Biochemist: The target is a bacterial globin-sensor domain-containing protein, possibly just one domain of it.

Target sequence: MSERQVVDTDTAQEFMSQILDVVDVERLAGIATELEAKSAWFQERLTSAALASMTSDGFEELLGRVFATRGKTRKTLLAMPFEDVRAWMADLLYGDDELPVRFQRFADHLDGVADNLRIDFASELLHFNDPERHWLWTRWMWDPKTKTGSVPLVTYAEYDLGGETAAEVYMKIGRAVAFVHEVGGAAGFQTISRSIFGTDVFLCCVYVVYAYTVLKMRMTQEFNKVMPGLTEFCRRLLGLHRKGPQVAAAPGA

Starting nanobody sequence: QVQLVESGGGMVQPGGSLRLSCAASGFKIRISSMHWVRRAPGKGPEWVSTILGRIGITYYADSVKGRFTISRDNAKNTLYLQMNSLKPEDTALYYCAKSKYILSTDPSDYDYWGQGTQVTVSS

This is the structural model for those sequences.
Amino acid sequence: MSERQVVDTDTAQEFMSQILDVVDVERLAGIATELEAKSAWFQERLTSAALASMTSDGFEELLGRVFATRGKTRKTLLAMPFEDVRAWMADLLYGDDELPVRFQRFADHLDGVADNLRIDFASELLHFNDPERHWLWTRWMWDPKTKTGSVPLVTYAEYDLGGETAAEVYMKIGRAVAFVHEVGGAAGFQTISRSIFGTDVFLCCVYVVYAYTVLKMRMTQEFNKVMPGLTEFCRRLLGLHRKGPQVAAAPGA
Amino acid sequence: QVQLVESGGGMVQPGGSLRLSCAASGFKIRISSMHWVRRAPGKGPEWVSTILGRIGITYYADSVKGRFTISRDNAKNTLYLQMNSLKPEDTALYYCAKSKYILSTDPSDYDYWGQGTQVTVSS
């Protein structure tokens, strides 16, 4: 299968059309701007020097900005010896080995954390610290256990996202996301942002549309549970938490 | 121009089978959410089955679950409803419908309908 047949551009176009009937592109662009700010915040705190001097309080603040590290996962990570976790993060971000090796080693260290959440955490650190070189792989983008997520919703079924290791899948997801980014003009989601963060927002919205549709069908004979609006759900999935320090809404919002 | 044309209806005895077809033009059935709806005499429209967009997840009304199968042939741009173990209460005018959205099960989103094909189940 050629690389040009990885992304189903017609499907991506239809998703974007549906998304725009629910949410103005200006609000989606606002989320992309929030991601830019989050990434800038990460880049300041995760330089080699800043990481070497990071305190456990700084680590706790960092976890507040990562989707995967809510609740039990947060508690598990904070219970680990901080010096060890800091060293694992330094190896992931700046180690001498190839990226797949470092990715797998980081994930393997996180005993007690669910496999998908280790992966989410690793990819969020890599992506927000260096969005031009590293990509996001979260559960809502691709879950190998359930074979669900936004990436397979916009790629052809013949494109295999499987792998025997987390590192193998991480690299496949990176190729898929790069192809999705390339069709952003034709699919219409480049209007959110020309940066990779526009693609992140698009893929997040695709997942939210899917999740609402599937949950609605499962619950048609029970209660309609009020779900958060699309933009609030996307912010949660992207780790744009209100409890993070000094990430206030622009005046007049 | 979007058009949906149903066929394959007819008279059948209880316990029999029929296969309905819905030929689509003006859009690609492979990426659309498609539905079967029926209208029995003296009743309003009743949702029968849905196939969701490209992912192809299928749903069925409880009254037809296990007896009816929704499917499609993307190369022929055609939707099908295989109806087995037919009962007199399955007697209805059967319509296919298209959602305006790629993923939707909400009947308020159905933007195009066929003319319907009659299914009559009687001794």
């Amino acid at each position: 299968m050629s690389e040009r047949q990885v992304v189903d551009t017609d499907t991506a176009q239809e998703f974007m059309s549906q998304i725009l009937d629910v949410v103005d592109v200006e609000r989606l662009a606002g989320i992309a701007t929030e991601l830019e700010a989050k990434s800038a915040w990460f880049q300041e705190r995760l330089t080699s020097a800043a990481l070497a001097s990071m305190t456990s309080d700084g680590f706790e603040e960092l976890l507040g900005r990562v989707f995967a590290t809510r609740g039990k996962t947060r508690k598990t990570l904070l219970a680990m010896p901080f010096e060890d976790v800091r060293a694992w993060m330094a190896d992931l971000l700046y180690g001498d080995d190839e990226l797949p090796v470092r990715f797998q080693r980081f994930a393997d260290h996180l005993d007690g954390v669910a496999d998908n959440l280790r992966i989410d955490f690793a990819s969020e650190l890599l992506h927000f610290n260096d969005p031009e070189r590293h990509w996001l792989w979260t559960r809502w983008m691709w879950d190998p256990k359930t074979k669900t997520g936004s990436v397979p919703l916009v790629t052809y079924a013949e494109y295999d996202l499987g792998g025997e290791t987390a590192a193998e899948v991480y690299m496949k997801i990176g190729r898929a996301v790069a192809f999705v980014h390339e069709v952003g003009g034709a699919a219409g989601f480049q209007t959110i942002s020309r940066s990779i963060f526009g693609t992140d927002v698009f893929l997040c919205c695709v997942y939210v549309v899917y999740a609402y549709t599937v949950l609605k069908m499962r619950m048609t004979q029970e209660f309609n549970k009020v779900m958060p609006g699309l933009t609030e759900f996307c912010r949660r999935l992207l780790g744009l938490h209100r409890k993070g320090p000094q990430v206030a809404a622009a005046p007049g919002a | 121009q979007v058009q949906l044309v149903e066929s394959g209806g007819g008279m059948v005895q209880p316990g029999g089978s029929l296969r309905l077809s819905c030929a689509a033009s003006g859009f690609k059935i492979r990426i659309s959410s498609m539905h079967w709806v029926r209208r029995a005499p003296g009743k309003g429209p009743e949702w029968v089955s849905t196939i969701l967009g490209r992912i192809g997840i299928t749903y069925y009304a409880d009254s037809v679950k296990g007896r009816f199968t929704i499917s499609r042939d993307n190369a022929k741009n055609t939707l099908y409803l295989q109806m087995n173990s037919l009962k007199p209460e399955d007697t209805a005018l059967y319509y296919c419908a298209k959602s305006k959205y790629i993923l939707s099960t909400d009947p308020s989103d159905y933007d195009y309908w066929g003319q319907g094909t009659q299914v009559t189940v009687s001794s």

Where is the site?

Structural biologist: It is mostly helical. The target offers a hydrophobic patch around Phe15, Leu153 and Tyr210, acidic Asp8, Asp10, Glu14 and Asp21, and accessible backbone around Thr155. Numbering runs sequentially along each chain, without an antibody scheme. All structures and binding changes here are computed, not measured.

Biochemist: Is binding lower or higher after I31L+L103R in the nanobody?

Structural biologist: Far lower, as predicted. Originally, binder Ile31 rests on target Asp10, and Leu103 in CDR3 nestles among target Phe15, Val209, Tyr210 and Thr213. The variant cannot be placed reliably. Burying a charge in that patch is a plausible cause, though the substitutions aren't separated.

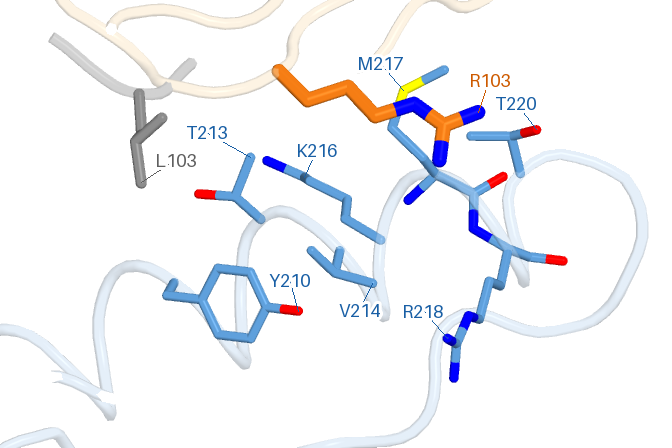
L103R laid onto the earlier pose, with the old side chain gray, the new one orange and target residues, including Tyr210 and Thr213, blue. Dashes in these pictures mark polar contacts in a single prediction; the description keeps to bonds found in a majority of the models.

Biochemist: How should K28H+Y101D rank against the starting design?

Structural biologist: Below it in predicted binding. Binder position 28 only grazes target Asp10 either way. In CDR3, Tyr101 lies against target Gln18 and hydrogen-bonds to Asp21. Aspartate keeps the Gln18 contact but probably repels Asp21, even though binder Lys100 gains a salt bridge there.

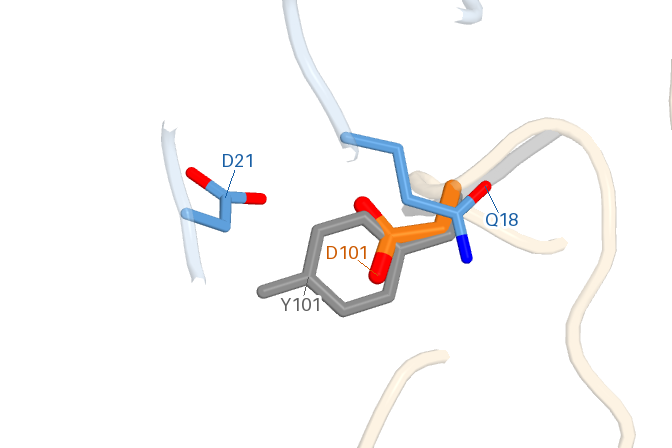
Y101D beside target Gln18 and Asp21.

Biochemist: Does I102Q+T105L damage the interface?

Structural biologist: Yes, predicted binding suffers. In CDR3, Gln102 still touches target Glu14 and Phe15, but trades packing against Thr11 for a hydrogen bond to its backbone. Binder residue 105 shifts from target Met217 to Thr213, and binder Tyr59 also leaves Met217. The new bond may not repay the lost hydrophobic contact.

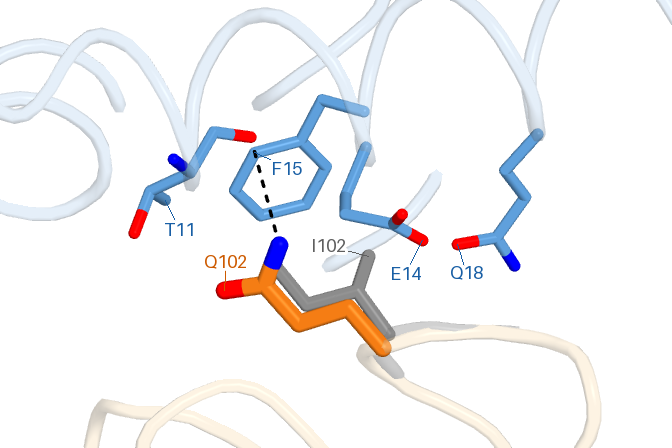
I102Q with target Thr11, Glu14, Phe15 and Gln18.

Biochemist: Does binding rise after I55V?

Structural biologist: Yes, it is predicted to rise, making this the best design so far. The smaller CDR2 side chain still meets target Leu153 and Tyr210, while binder Ile31 and Arg54 gain contact with target Thr11. Trimming one carbon may let the loops settle closer.

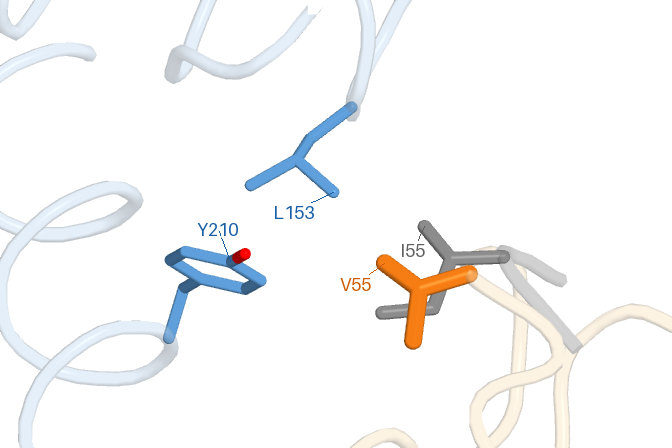
I55V beside target Leu153 and Tyr210.

Biochemist: With I55V carried forward, is binding lower or higher after K28P?

Structural biologist: Lower, in the model. Lys28 in CDR1 now forms a salt bridge with target Asp10, which proline cannot replace. Binder Arg54 also loses its hydrogen bond to the backbone of target Pro152. Contacts gained with target Lys216 and Met217 apparently don't compensate.

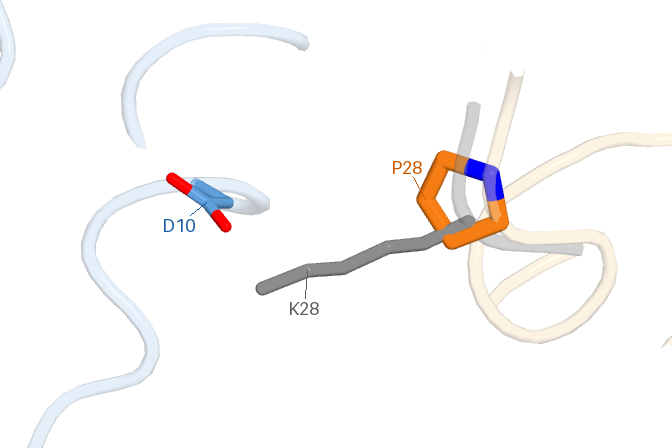
K28P near target Asp10.

Biochemist: Where does R54I+I102T rank against the best design so far?

Structural biologist: Below it, by prediction. Arg54 in CDR2 hydrogen-bonds to the target backbone at Pro152, Leu153 and Thr155; isoleucine preserves only its packing. Binder Thr102 keeps target Phe15 but loses Thr11 and Glu14. Either loss could matter.

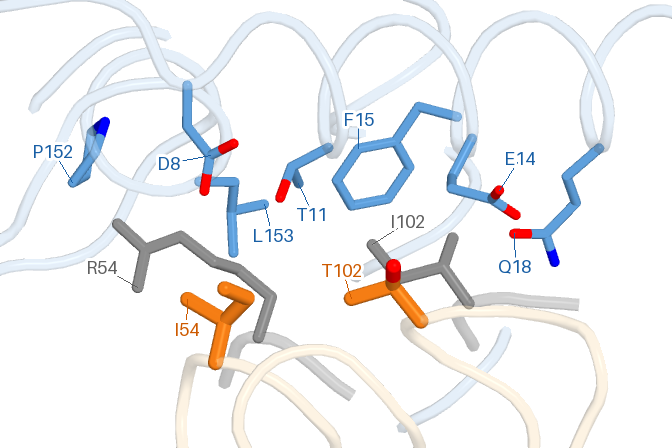
R54I+I102T with target Thr11, Phe15, Pro152 and Leu153.

Biochemist: Can you tell me whether K28P+G56D harms the interface?

Structural biologist: It is predicted to benefit binding, and both substitutions are kept. Neither new residue touches the target steadily. Binder Arg30 gains a salt bridge to target Asp10, and binder Ile57 replaces Val55 against target Tyr210. Since K28P alone fares worse, G56D appears responsible, at least alongside proline, perhaps by reshaping CDR2.

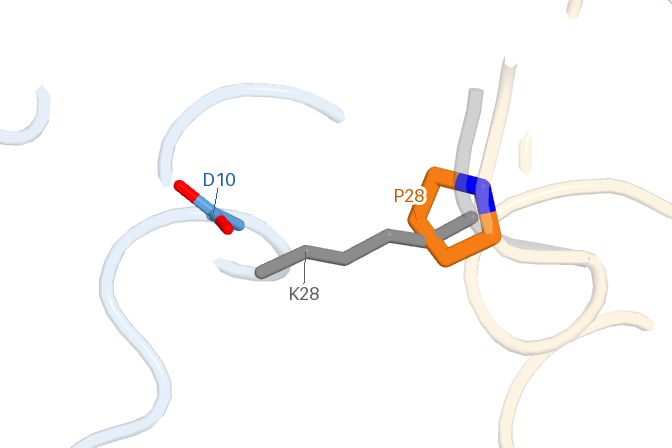
The K28P substitution with target Asp10.

Biochemist: From there, does binding rise after Y101R+D106K?

Structural biologist: No, computed binding falls. Binder Arg101 forms a salt bridge with target Asp21, but reversing the charge at CDR3 position 106 removes one with target Lys216. That loss may dominate, or tyrosine's ring may fit better than arginine.

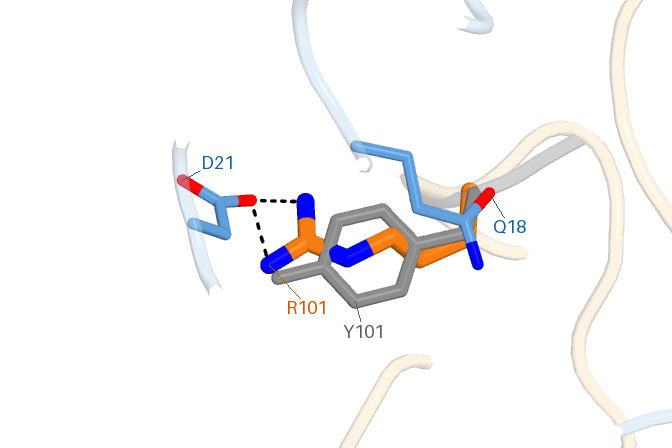
Y101R beside target Gln18 and Asp21.

Biochemist: Is binding lower or higher after T105V+Y110I?

Structural biologist: Neither; the prediction is essentially the same, so the pair is left behind. Binder residue 105 gives up target Met217, and binder residue 110 has no lasting contact before or after. That suggests this Met217 contact is dispensable.

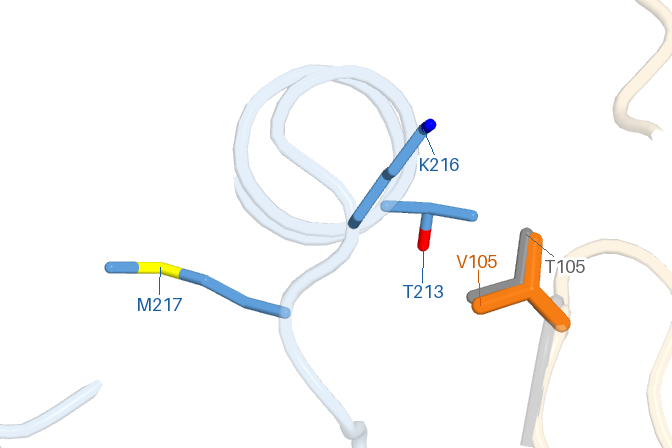
T105V with target Thr213, Lys216 and Met217.

Biochemist: How should I102R+L103F be ranked?

Structural biologist: Far below the best design so far in predicted binding. Binder Ile102 and Leu103 both press against target Phe15, and with both replaced no dependable pose emerges. A long charged chain and a bulky ring probably suit this snug site poorly, but I can't apportion blame.

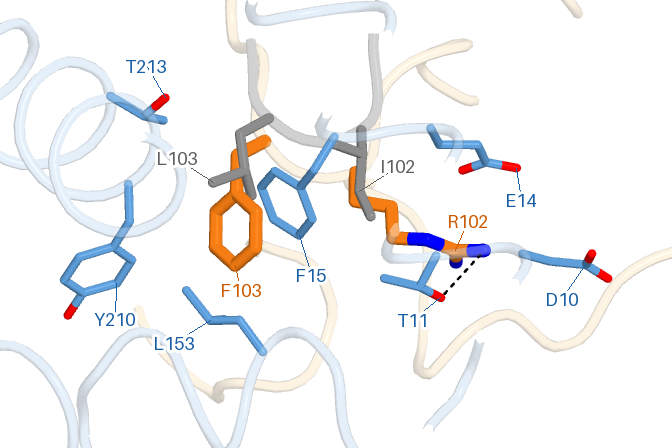
I102R+L103F with target Glu14, Phe15, Tyr210 and Thr213.

Biochemist: Would R54Q damage the interface?

Structural biologist: No, binding is expected to hold, though arginine stays. Binder Gln54 still lies against target Thr11 and Leu153, and hydrogen-bonds to Thr11 and the backbone of Leu153 and Thr155. Donating hydrogen bonds seems more important here than carrying a charge.

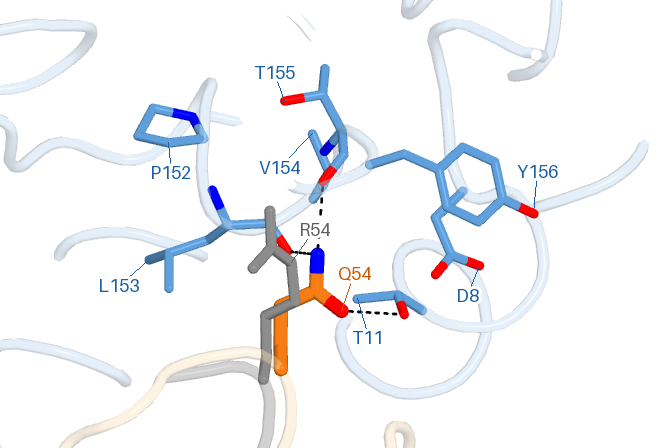
R54Q with target Thr11, Pro152, Leu153 and Thr155.

Biochemist: Tell me whether binding rises after D109Y+Y110I.

Structural biologist: Yes, modelled binding rises, and both carry forward. Neither CDR3 position holds a target contact before or after. Elsewhere, binder Lys100 gains a salt bridge to target Asp21 and the binder's Ile102 backbone bonds to target Gln18, while binder Tyr59 leaves target Met217. The effect looks indirect, perhaps through the loop's shape.

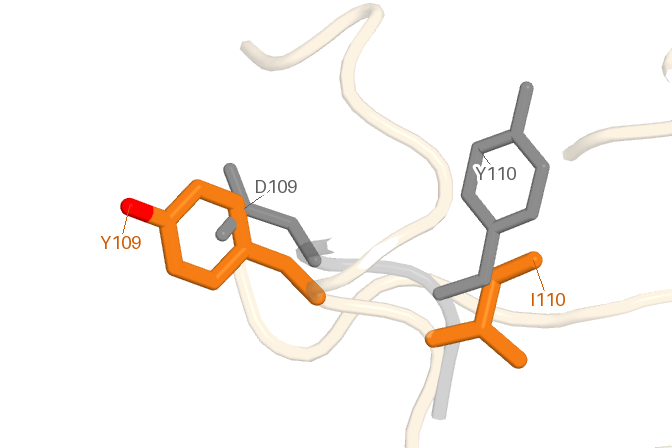
D109Y+Y110I, with no target residue near enough to draw.

Biochemist: On that design, does Y59E+L103Y make binding lower or higher?

Structural biologist: Far lower, the model says. Binder Tyr59 only brushes target Thr213 and Val214, and glutamate makes no stable contact. Binder Tyr103 keeps leucine's backbone hydrogen bonds and most of its packing, but loses target Val209. A larger, more polar ring may fit badly, although these modest changes don't explain so large a drop.

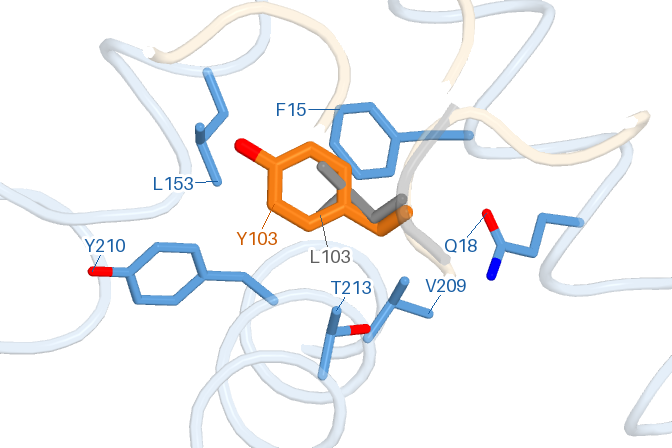
L103Y among target Phe15, Val209, Tyr210 and Thr213.

Biochemist: How does I31H rank against the best design so far?

Structural biologist: Below it, as computed. In CDR1, Ile31 rests on target Asp10 and Glu14, whereas histidine hydrogen-bonds to Thr11 and Glu14. Despite other gains, binder Arg30 loses its salt bridges to target Asp8 and Asp10, as does binder Lys100 with target Asp21. The new bonds seem to cost more useful ones.

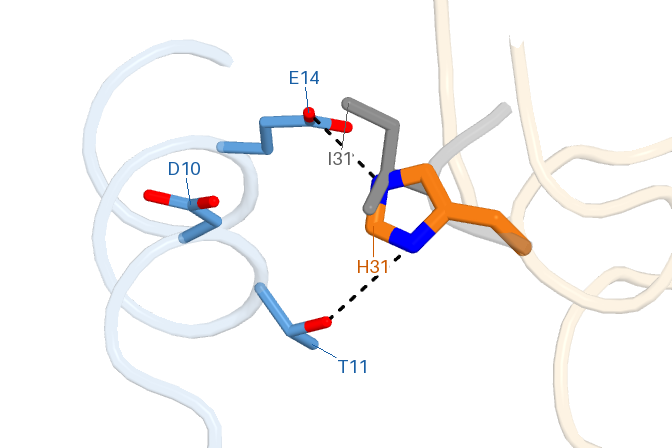
I31H beside target Asp10, Thr11 and Glu14.

Biochemist: Does R54M+V55L hurt the interface?

Structural biologist: Yes, binding is expected to suffer. Binder Leu55 reaches target Leu153 and Tyr210, where valine now only skims Leu153. But binder Met54 lacks arginine's hydrogen bonds to the target backbone, and CDR1 loses contacts with target Asp10. Extra packing apparently cannot make up the difference.

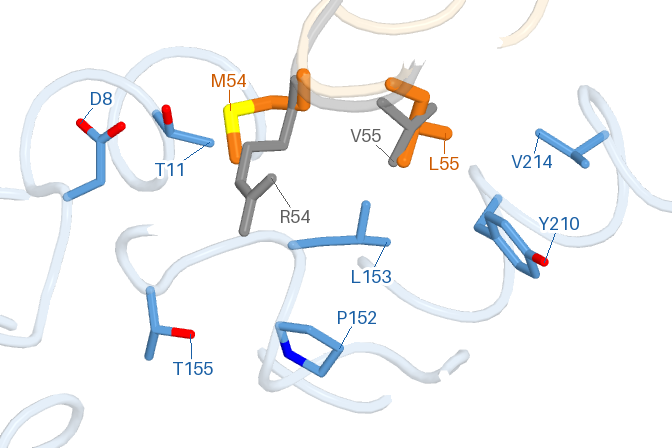
R54M+V55L with target Pro152, Leu153, Thr155 and Tyr210.

Biochemist: Does binding go up with I102L?

Structural biologist: No, it is predicted to fall. Binder Leu102 touches target Thr11, Glu14 and Phe15 as isoleucine does, but its backbone loses the hydrogen bond to target Gln18. Isoleucine branches closer to the backbone, which may help position the loop.

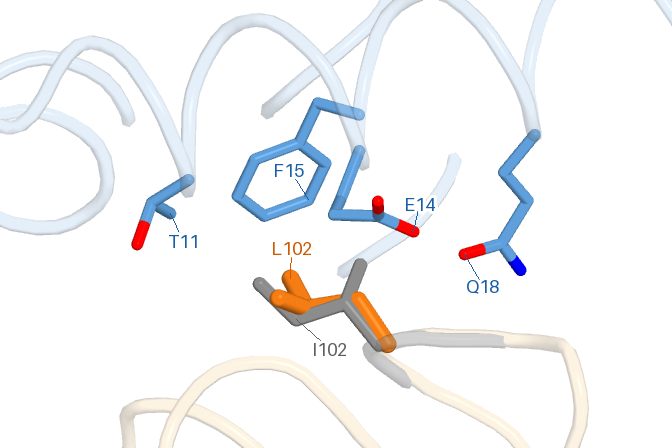
I102L with target Thr11, Glu14, Phe15 and Gln18.

Biochemist: Is binding lower or higher after L103D+S104G?

Structural biologist: Far lower, by prediction. Binder Leu103 fills the hydrophobic patch, while its neighbor Ser104 hardly reaches target Thr213. The variant has no trustworthy pose, so I can only infer that aspartate is costly to bury and that glycine may loosen CDR3.

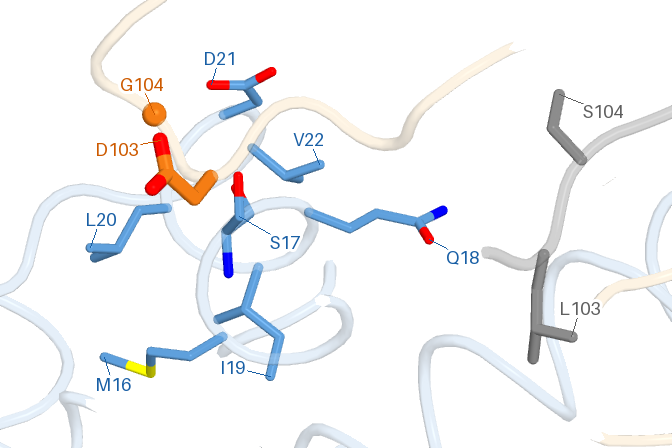
L103D+S104G laid onto the earlier pose, near target Gln18 and Asp21.

Biochemist: Which design is best overall?

Structural biologist: The one carrying K28P+I55V+G56D+D109Y+Y110I. Its predicted binding is far better than the start's, and its interface is modelled with confidence.

Final sequence: QVQLVESGGGMVQPGGSLRLSCAASGFPIRISSMHWVRRAPGKGPEWVSTILGRVDITYYADSVKGRFTISRDNAKNTLYLQMNSLKPEDTALYYCAKSKYILSTDPSYIDYWGQGTQVTVSS

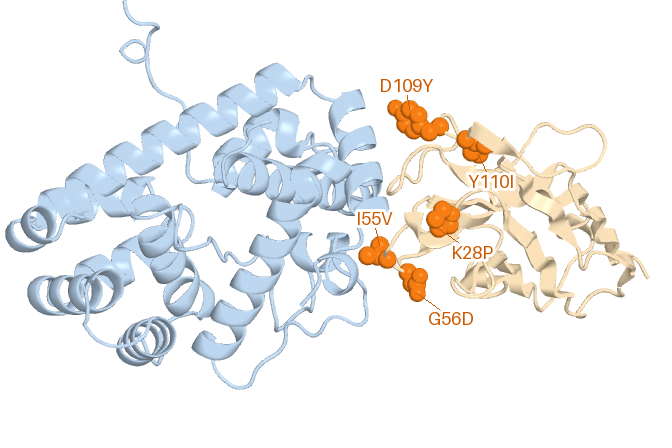
The final complex, with the target pale blue, the binder pale orange and side chains that differ from the start as orange spheres.

Biochemist: So what does this target want from a binder?

Structural biologist: The predictions favor an aliphatic pair, binder Ile102 and Leu103, against target Phe15 and its neighbors, with backbone hydrogen bonds to target Gln18. Around them, they favor a hydrogen-bond donor, arginine or glutamine, at binder position 54; binder Arg30 and Ile31 by target Asp10; and binder Lys100 and Tyr101 by target Asp21. Gains come from a smaller side chain at binder position 55 and from loop substitutions outside direct contact.

Designs with charged or aromatic residues at binder position 103 are predicted to fare worst, though each carries a second substitution. The predictions also argue against replacing binder Ile102, even with leucine, making position 54 nonpolar, or facing target Asp21 with another acid.